# Pairing a minibinder with the edge of a ubiquinone-binding protein

An exposed β-strand poses a particular chemical problem. Its backbone offers hydrogen bonds to almost any partner strand, but water competes for them, and a binder must also accommodate the charged and nonpolar side chains nearby. Here the strand belonged to a ubiquinone-binding protein from Gammaproteobacteria, and its partner was a 65-residue minibinder. Every structure and binding outcome below was computed, and none was measured.

Target sequence: MRNIRQTALVPFSAESVFEVVNDIDSYPCFLPWCSGSMVLSRSSTEIVARLDISAAGIKQSFTTINRVVPFERIELSLLRGPFTKLDGCWKFTTISNLGCKVELALSFDLGTSFLETPLSRMFDKSAEKLVDAFCARVEQQNS

Starting binder sequence: SPAAFRVIVTLYGDEETEEGERRELLEAMAKIRALMVANAGNARISSRLRRLLAYLQDDYRRRFQ

The two are predicted to dock like this:
């Protein structure tokens, strides 16, 4: 079981950061571990999506269900994949006229079939850099 | 520059407690102070960092004092 919590303070609006995180179709463009994505269904409050991972010669896919409160929160849960547990919560809070606080709480556990060191290490490293990668994408789009 | 600050704090394990939140806020303030030193010659950036630090100091006072 891994539990990671990240907080970022950035000079961008909560809306701008939220929209980058919620734009799952764009993930392969800026997440190095992500080789593909597909939105399987979408409503105003819920997104089901498959993410394809390609790293260290290993290819895997997992499917999440995301419950969305626009510009405020995204709660993700696992529907299918190699994890025995994957839960996450993104929170976006406006800091007056200064920017946004972005919080990610992520809990995950790989199944015993995936106790391979390269895959487990890749997930740990990717999770540690997740908020930074999304913030970098917001910077890129706002330059 | 819109990238005047990007402060990231990471917690591991079961540190989703009041003490973990307190430590996260103290670390964020420390990182902002370091950025203020690094940007002392830039008035625009220093002004934004000072206001951000004041925001976090008020938050700390309300939540932990």
């Amino acid at each position: 079981m891994r539990n990671i919590r990240q907080t970022a303070l950035v000079p961008f609006s909560a809306e701008s950061v939220f929209e980058v995180v919620n734009d799952i179709d764009s993930y392969p463009c800026f997440l190095p571990w992500c080789s593909g994505s597909m939105v399987l269904s979408r409503s105003s409050t819920e997104i089901v999506a498959r993410l394809d991972i390609s790293a260290a010669g290993i290819k895997q896919s997992f499917t999440t269900i995301n419950r969305v409160v626009p510009f405020e929160r995204i709660e993700l849960s696992l529907l299918r994949g190699p994890f025995t547990k994957l839960d996450g919560c993104w929170k976006f809070t406006t800091i007056s006229n200064l920017g946004c606080k972005v919080e990610l709480a992520l809990s995950f556990d790989l199944g015993t079939s995936f106790l391979e060191t390269p895959l487990s290490r890749m997930f740990d490293k990717s999770a540690e850099k997740l908020v930074d990668a999304f913030c970098a994408r917001v910077e890129q789009q706002n330059s | 520059s819109p990238a005047a600050f990007r402060v990231i704090v990471t917690l591991y394990g079961d540190e989703e407690t009041e003490e973990g939140e307190r430590r996260e806020l103290l670390e964020a303030m420390a990182k902002i102070r370091a950025l203020m030193v690094a940007n002392a010659g830039n008035a625009r950036i220093s002004s934004r960092l000072r206001r951000l630090l004041a925001y976090l100091q008020d938050d700390y006072r309300r939540r932990f004092q």

In the starting model, the binder's strand, from Val7 to Tyr12, ran antiparallel to a target strand, with loops and two helices supplying further contacts. Each step edited the working design, meaning the best binder so far. Target residues are always marked as such, and all others belong to the binder.

## The paired strand and its surroundings

Step 1 combined p.Val7Met with p.Glu24Gln, and predicted affinity fell. Val7 had made a backbone hydrogen bond to target Leu9 and rested against it, whereas methionine lay against target Pro11 in a shifted pose. In the first helix, Gln24 kept neither the glutamate's salt bridge to target Arg5 nor its hydrogen bond to target Thr7. Arg6 also lost its salt bridge to target Asp132. Either edit could have been responsible.

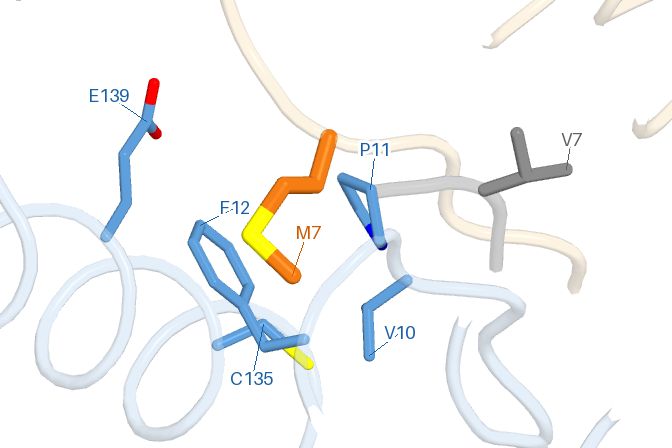
The p.Val7Met edit near target Val10, Pro11 and Phe12, with the old binder laid onto the new pose, the old side chain gray, the new one orange and target residues blue. Throughout, dashed lines are the polar contacts of just the one model drawn; the text follows the consensus of the predictions, so the two can differ.

Step 2, p.Glu21Ile, gave a far poorer predicted binder. Glu21, in the first helix, had only grazed target Arg5, yet the variant could not be placed reliably on the target. Removing a negative charge near that arginine may have mattered, but so slight a contact did not explain so large a loss.

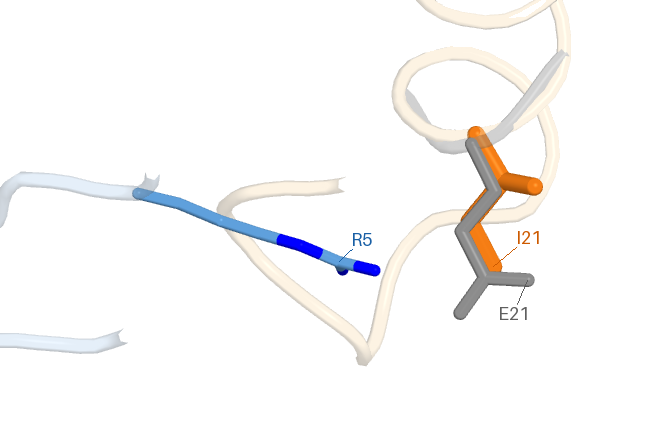
The p.Glu21Ile edit beside target Arg5, with the variant laid onto the earlier pose.

Step 3 introduced p.Arg6Asn and p.Arg48Phe, and computed binding went down sharply. From the loop before the strand, Arg6 had formed salt bridges with target Asp132 and Glu139 and touched target Val10, Cys135 and Ala136. Arg48, in the second helix, had hydrogen-bonded to the backbone of target Leu98. Asparagine lacks arginine's reach and charge, and a phenyl ring cannot replace that hydrogen bond. No dependable complex emerged, and the two effects could not be separated.

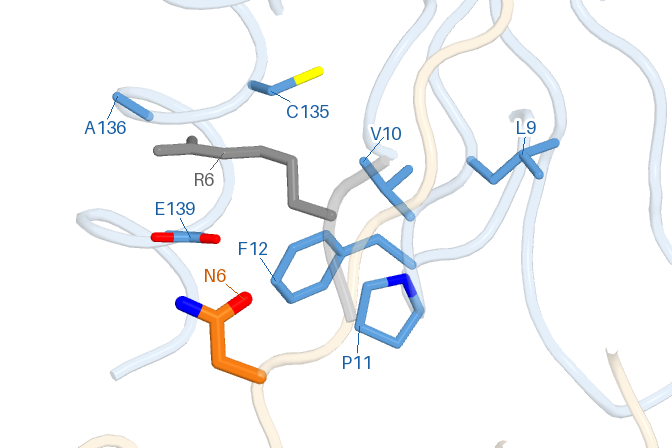
The p.Arg6Asn edit near target Val10, Cys135, Ala136 and Glu139, with the variant laid onto the earlier pose.

In step 4, p.Ile8Pro with p.Tyr12Arg was strongly disfavored by the calculation. Within the strand, Ile8 had lain against target Ala8 and Asp132, while Tyr12 had contacted target Ile4 and hydrogen-bonded to target Glu128. The variant had no trustworthy pose. Proline lacks an amide hydrogen and tends to disrupt strands, making it a plausible cause, although it was not tested alone.

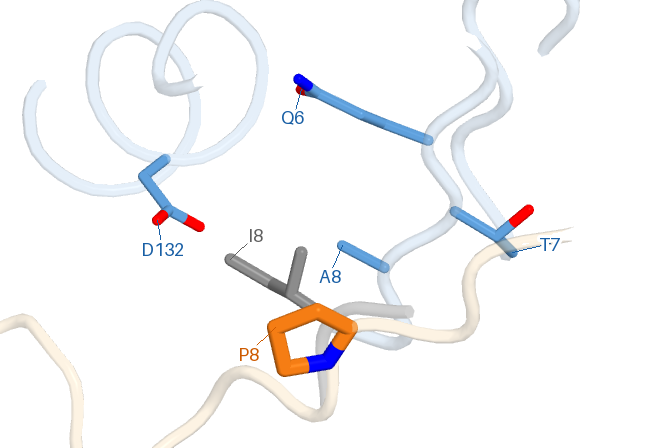
The p.Ile8Pro edit with target Gln6, Thr7, Ala8 and Asp132.

Step 5 paired p.Val7Leu with p.Gly13Asp, and the variant was predicted to bind far worse. Val7 and Gly13 had made backbone hydrogen bonds at opposite ends of the pairing, to target Leu9 and Asn3 respectively, and the binder's placement now became uncertain. Leucine favors strands less than valine does, and aspartate restricts a loop more than glycine does, so either might have disturbed the pairing.

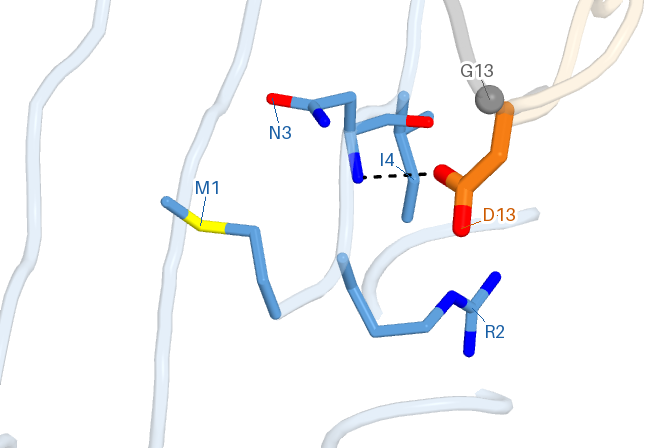
The p.Gly13Asp edit with target Met1, Arg2, Asn3 and Ile4.

## The nonpolar patch beside the strand

Step 6 made the single edit p.Tyr55Gly, and predicted affinity fell. The tyrosine had reached from the second helix to target Ile95, while glycine held no lasting contact. The lost packing probably contributed, as may glycine's tendency to loosen a helix. The starting sequence remained the working design.

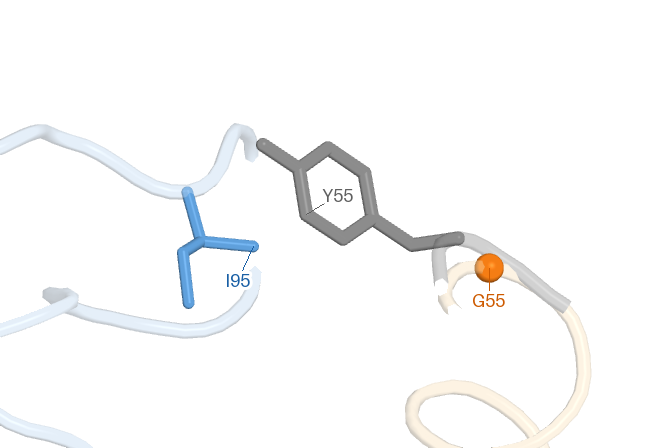
The p.Tyr55Gly edit beside target Ile95.

Step 7 brought together p.Phe5Trp and p.Arg48Gln, producing a far better predicted binder. In the loop before the strand, tryptophan covered target Leu9, Val10 and Pro11, as phenylalanine had. Gln48 only brushed target Leu98, giving up the arginine's hydrogen bond. Ala4 gained contact with target Phe12, while Arg6 and Val7 lost some packing. The larger ring may have covered the nonpolar patch more fully, but the credit belonged to the pair, and both edits entered the working design.

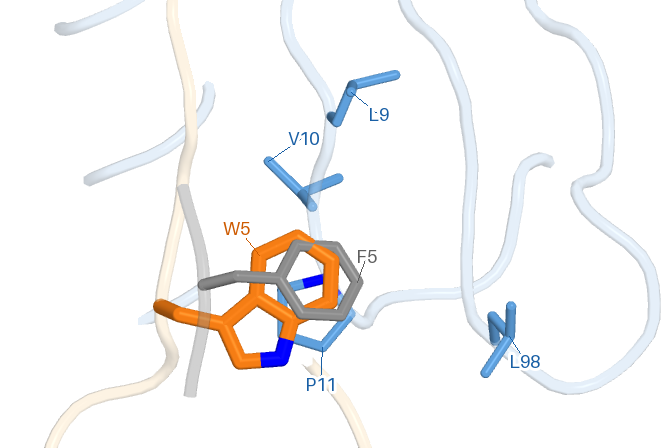
The p.Phe5Trp edit with target Leu9, Val10, Pro11 and Leu98.

## The strand's center, the following loop and the first helix

With p.Val9Ala in step 8, computed binding went down steeply. The backbone hydrogen bond from this mid-strand position to target Thr7 survived, and Arg6 and Val7 even regained their packing, so the contacts did not account for the result. One possibility is that β-branched valine held the strand in shape better than alanine did.

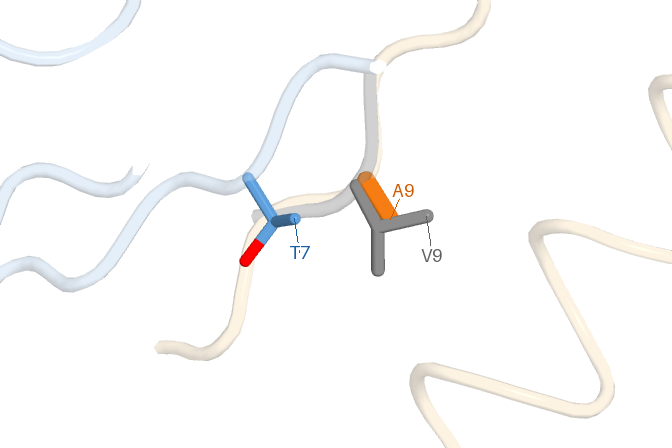
The p.Val9Ala edit opposite target Thr7.

Step 9, p.Asp14Glu, left predicted affinity about the same. Asp14, in the loop after the strand, had leaned on target Asn3, whereas the longer glutamate found no regular partner. Packing on target Arg5 passed from Glu16 to Leu11. The aspartate's contact appeared dispensable or readily offset, and the edit was not kept.

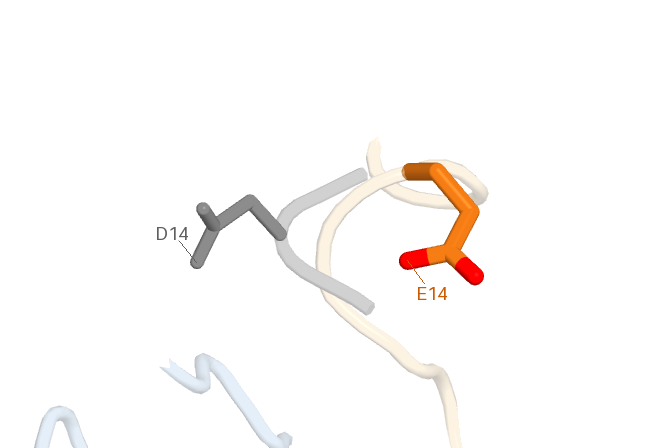
The p.Asp14Glu edit, with the old binder laid onto the new pose and no target residue near enough to draw.

In step 10, p.Ala28Gly was disfavored by the calculation. Ala28, in the first helix, had made glancing contact with target Leu9, which glycine lost. Target Arg5 also exchanged its salt bridge with Glu16 for one with Glu24. As at position 55, glycine may have cost both packing and helix stability.

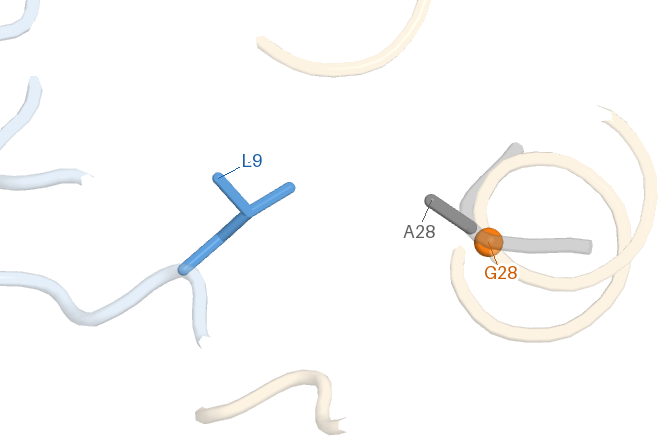
The p.Ala28Gly edit near target Leu9.

Step 11 reversed a loop charge with p.Glu16Arg, and computed binding was essentially unchanged. Glutamate had formed a salt bridge with target Arg5, and arginine still lay against that residue despite their like charges. This suggested that charge at position 16 mattered little, as is common for ion pairs exposed to water. The working design kept glutamate.

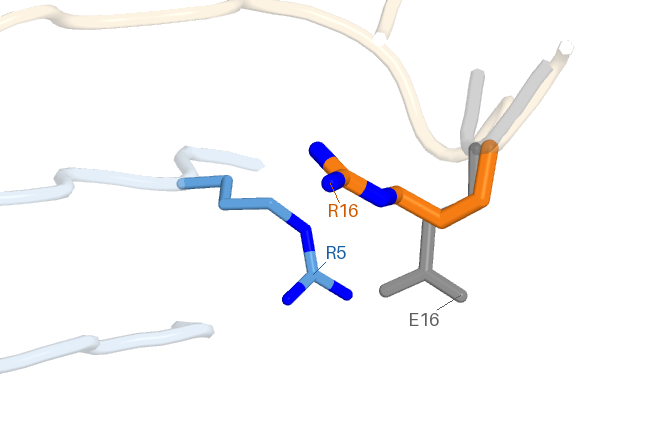
The p.Glu16Arg edit beside target Arg5.

Step 12 combined p.Val9Asn and p.Ala28Val to give a poorer predicted binder. Asn9 preserved the backbone bond to target Thr7, and Val28 touched target Leu9 as lightly as alanine had, so the contacts offered no explanation. Asparagine is a weak strand former and valine a weaker helix former than alanine, and either could have contributed.

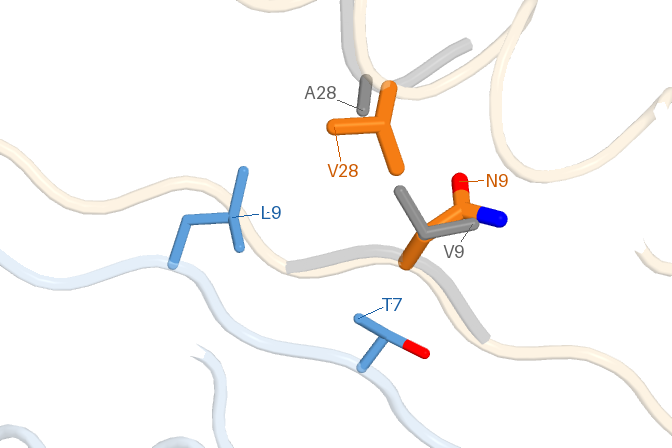
The p.Val9Asn and p.Ala28Val edits with target Thr7 and Leu9.

After p.Leu11Tyr in step 13, predicted affinity held roughly steady. Both residues made the same backbone hydrogen bond to target Arg5. This strand position seemed to accept either large side chain, and leucine was retained.

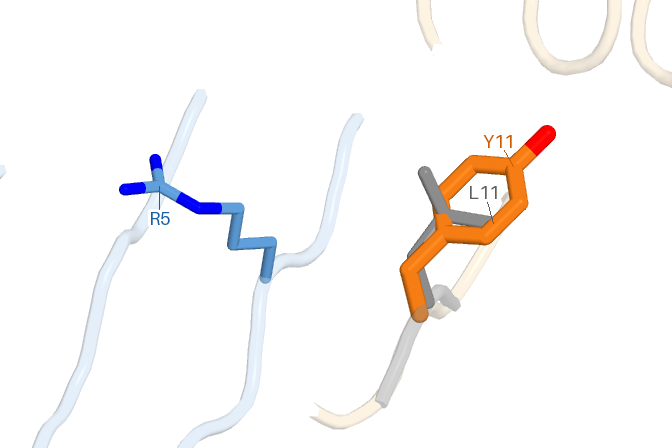
The p.Leu11Tyr edit opposite target Arg5.

Step 14 introduced p.Glu16Ile, and predicted affinity rose. Isoleucine gave up the salt bridge to target Arg5 but spread its contact across target Asn3, Ile4 and Arg5, while Glu21 took over the ion pair. Elsewhere, Arg6 and Val7 regained packing, Ala4 lost contacts, and Tyr12 lost its hydrogen bond to target Glu128. Together with step 11, this suggested that position 16 benefited more from packing than from charge. The edit was carried forward.

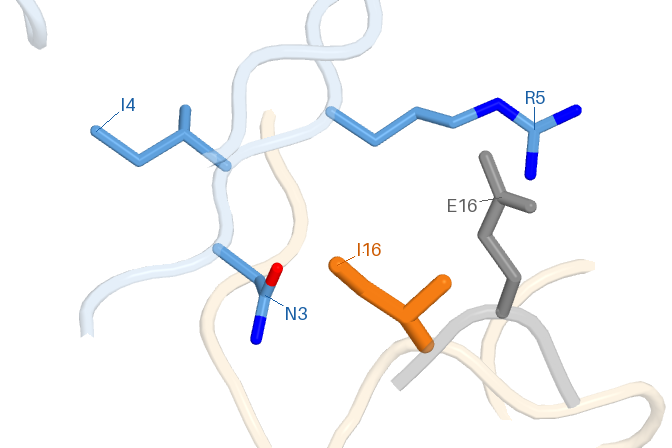
The p.Glu16Ile edit with target Asn3, Ile4 and Arg5, the old binder laid onto the new pose.

## The second helix and the side chains along the pairing

In step 15, the variant carrying p.Trp5Tyr and p.Leu56Val was predicted to bind worse. Tyr5 still covered target Leu9, Val10 and Pro11, but replaced packing against target Leu98 with a hydrogen bond to its backbone. In the second helix, Val56 scarcely reached target Leu9, on which leucine had rested. Both edits reduced nonpolar bulk around the same patch, and new hydrogen bonds elsewhere apparently did not compensate.

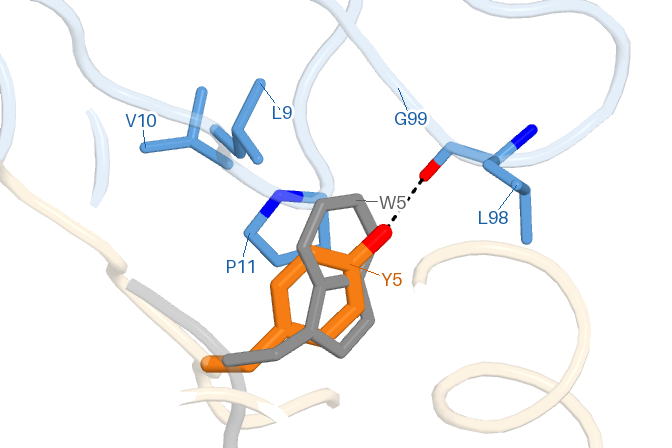
The p.Trp5Tyr edit with target Leu9, Val10, Pro11 and Leu98.

Step 16 joined p.Val9Tyr to p.Gly13Thr, and computed binding went far down. Tyr9 kept the backbone bond and packing with target Thr7, while Thr13 kept the bond to target Asn3 and added hydrogen bonding to its backbone. The loss was therefore not evident from the contacts. A bulky ring at mid-strand, or a branched residue in place of glycine, may have introduced strain.

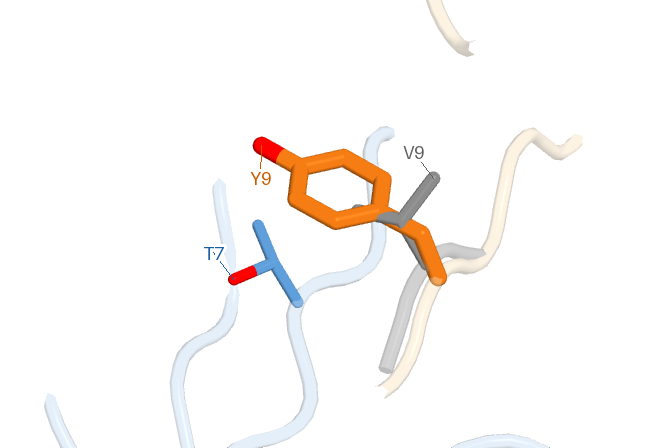
The p.Val9Tyr edit opposite target Thr7.

In step 17, p.Tyr12Arg with p.Leu52Val was favored by the calculation. At the strand's end, Arg12 lost the tyrosine's contact with target Ile4 but formed a salt bridge with target Glu128. In the second helix, Val52 stayed against target Leu9 and released target Leu98. Ile32 also reached target Leu9, and Tyr55 hydrogen-bonded to target Lys101. The new charge pair was a plausible contributor, though neither edit was isolated, and both joined the working design. Arginine's acceptance here also pointed toward proline as the difficulty in step 4.

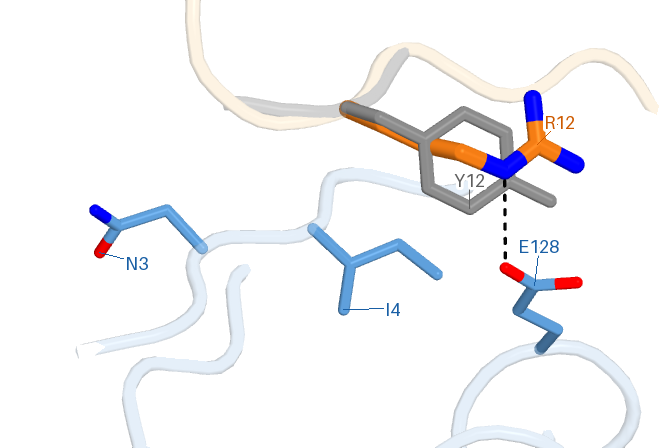
The p.Tyr12Arg edit with target Asn3, Ile4 and Glu128.

Step 18, p.Asp59Trp, yielded a much poorer predicted binder. Asp59, in the second helix, had made only marginal contact with target Lys101. Tryptophan reached target Thr7 instead, and although Trp5 and Arg6 gained contacts, Ile8 and Val9 lost their packing on target Ala8 and Thr7. The salt bridge from Glu21 to target Arg5 also disappeared. The large ring may have crowded the center of the pairing.

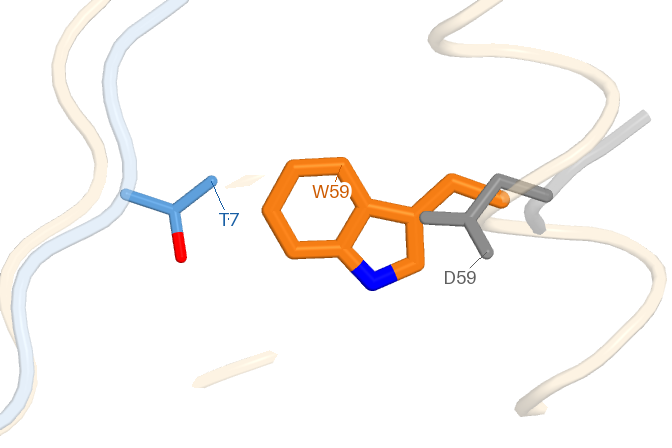
The p.Asp59Trp edit near target Thr7, with the old binder laid onto the new pose.

Step 19 combined p.Ile8Arg with p.Val9Ala, and predicted affinity fell greatly. Arg8 gained a salt bridge to target Asp132 but left target Ala8, and Arg6 lost its own bridge to that aspartate. Ala9 kept its backbone bond to target Thr7 without the packing, and Thr10 lost its hydrogen bond to target Gln6. Because p.Val9Ala alone had caused a large fall in step 8, the arginine's share remained uncertain.

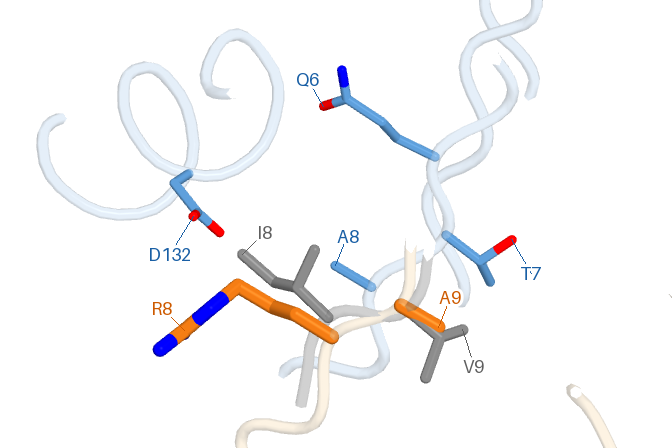
The p.Ile8Arg and p.Val9Ala edits with target Gln6, Thr7, Ala8 and Asp132.

## The interface as a whole

The best design overall was the working design from step 17, carrying p.Phe5Trp, p.Tyr12Arg, p.Glu16Ile, p.Arg48Gln and p.Leu52Val. It was predicted to bind far better than the start, and its interface was modelled with confidence.

Final binder sequence: SPAAWRVIVTLRGDEITEEGERRELLEAMAKIRALMVANAGNARISSQLRRVLAYLQDDYRRRFQ

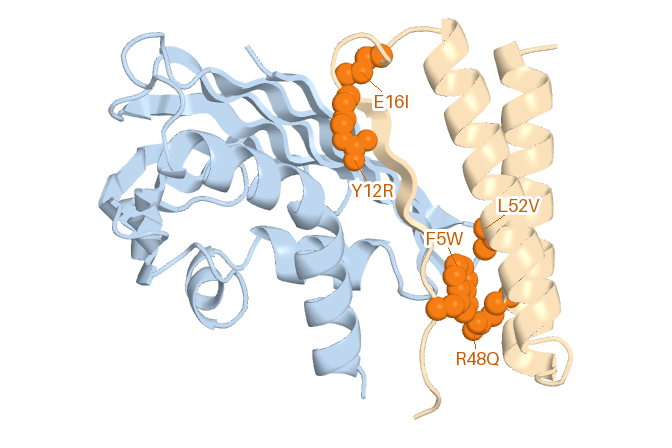
The final complex, with the target pale blue, the binder pale orange and side chains that differ from the start as orange spheres.

The predictions favored a binder whose residues 7, 9, 11 and 13 paired through the backbone with target Leu9, Thr7, Arg5 and Asn3. Position 9 was best served by compact, β-branched valine, whereas position 11 accepted leucine or tyrosine. Val7, Ile8 and Gly13 seemed worth keeping, although they were changed only alongside other residues.

Beside the strand, the favored design covered target Leu9, Val10 and Pro11 with tryptophan at position 5, introduced together with glutamine at 48. It surrounded target Leu9 with aliphatic side chains at 32, 52 and 56, laid Tyr55 on target Ile95, and placed nonpolar Ile16 against target Asn3 and Arg5. Complementary charges flanked the pairing, with Arg6 meeting target Asp132 and Glu139, Arg12 meeting target Glu128, and Glu21 meeting target Arg5.

The calculations disfavored glycine at helical positions 28 and 55, isoleucine at 21, tryptophan at 59, the variant with proline in the strand, and every variant that replaced Val9. An added contact was no assurance of better predicted binding, particularly when packing along the paired strands was lost in exchange.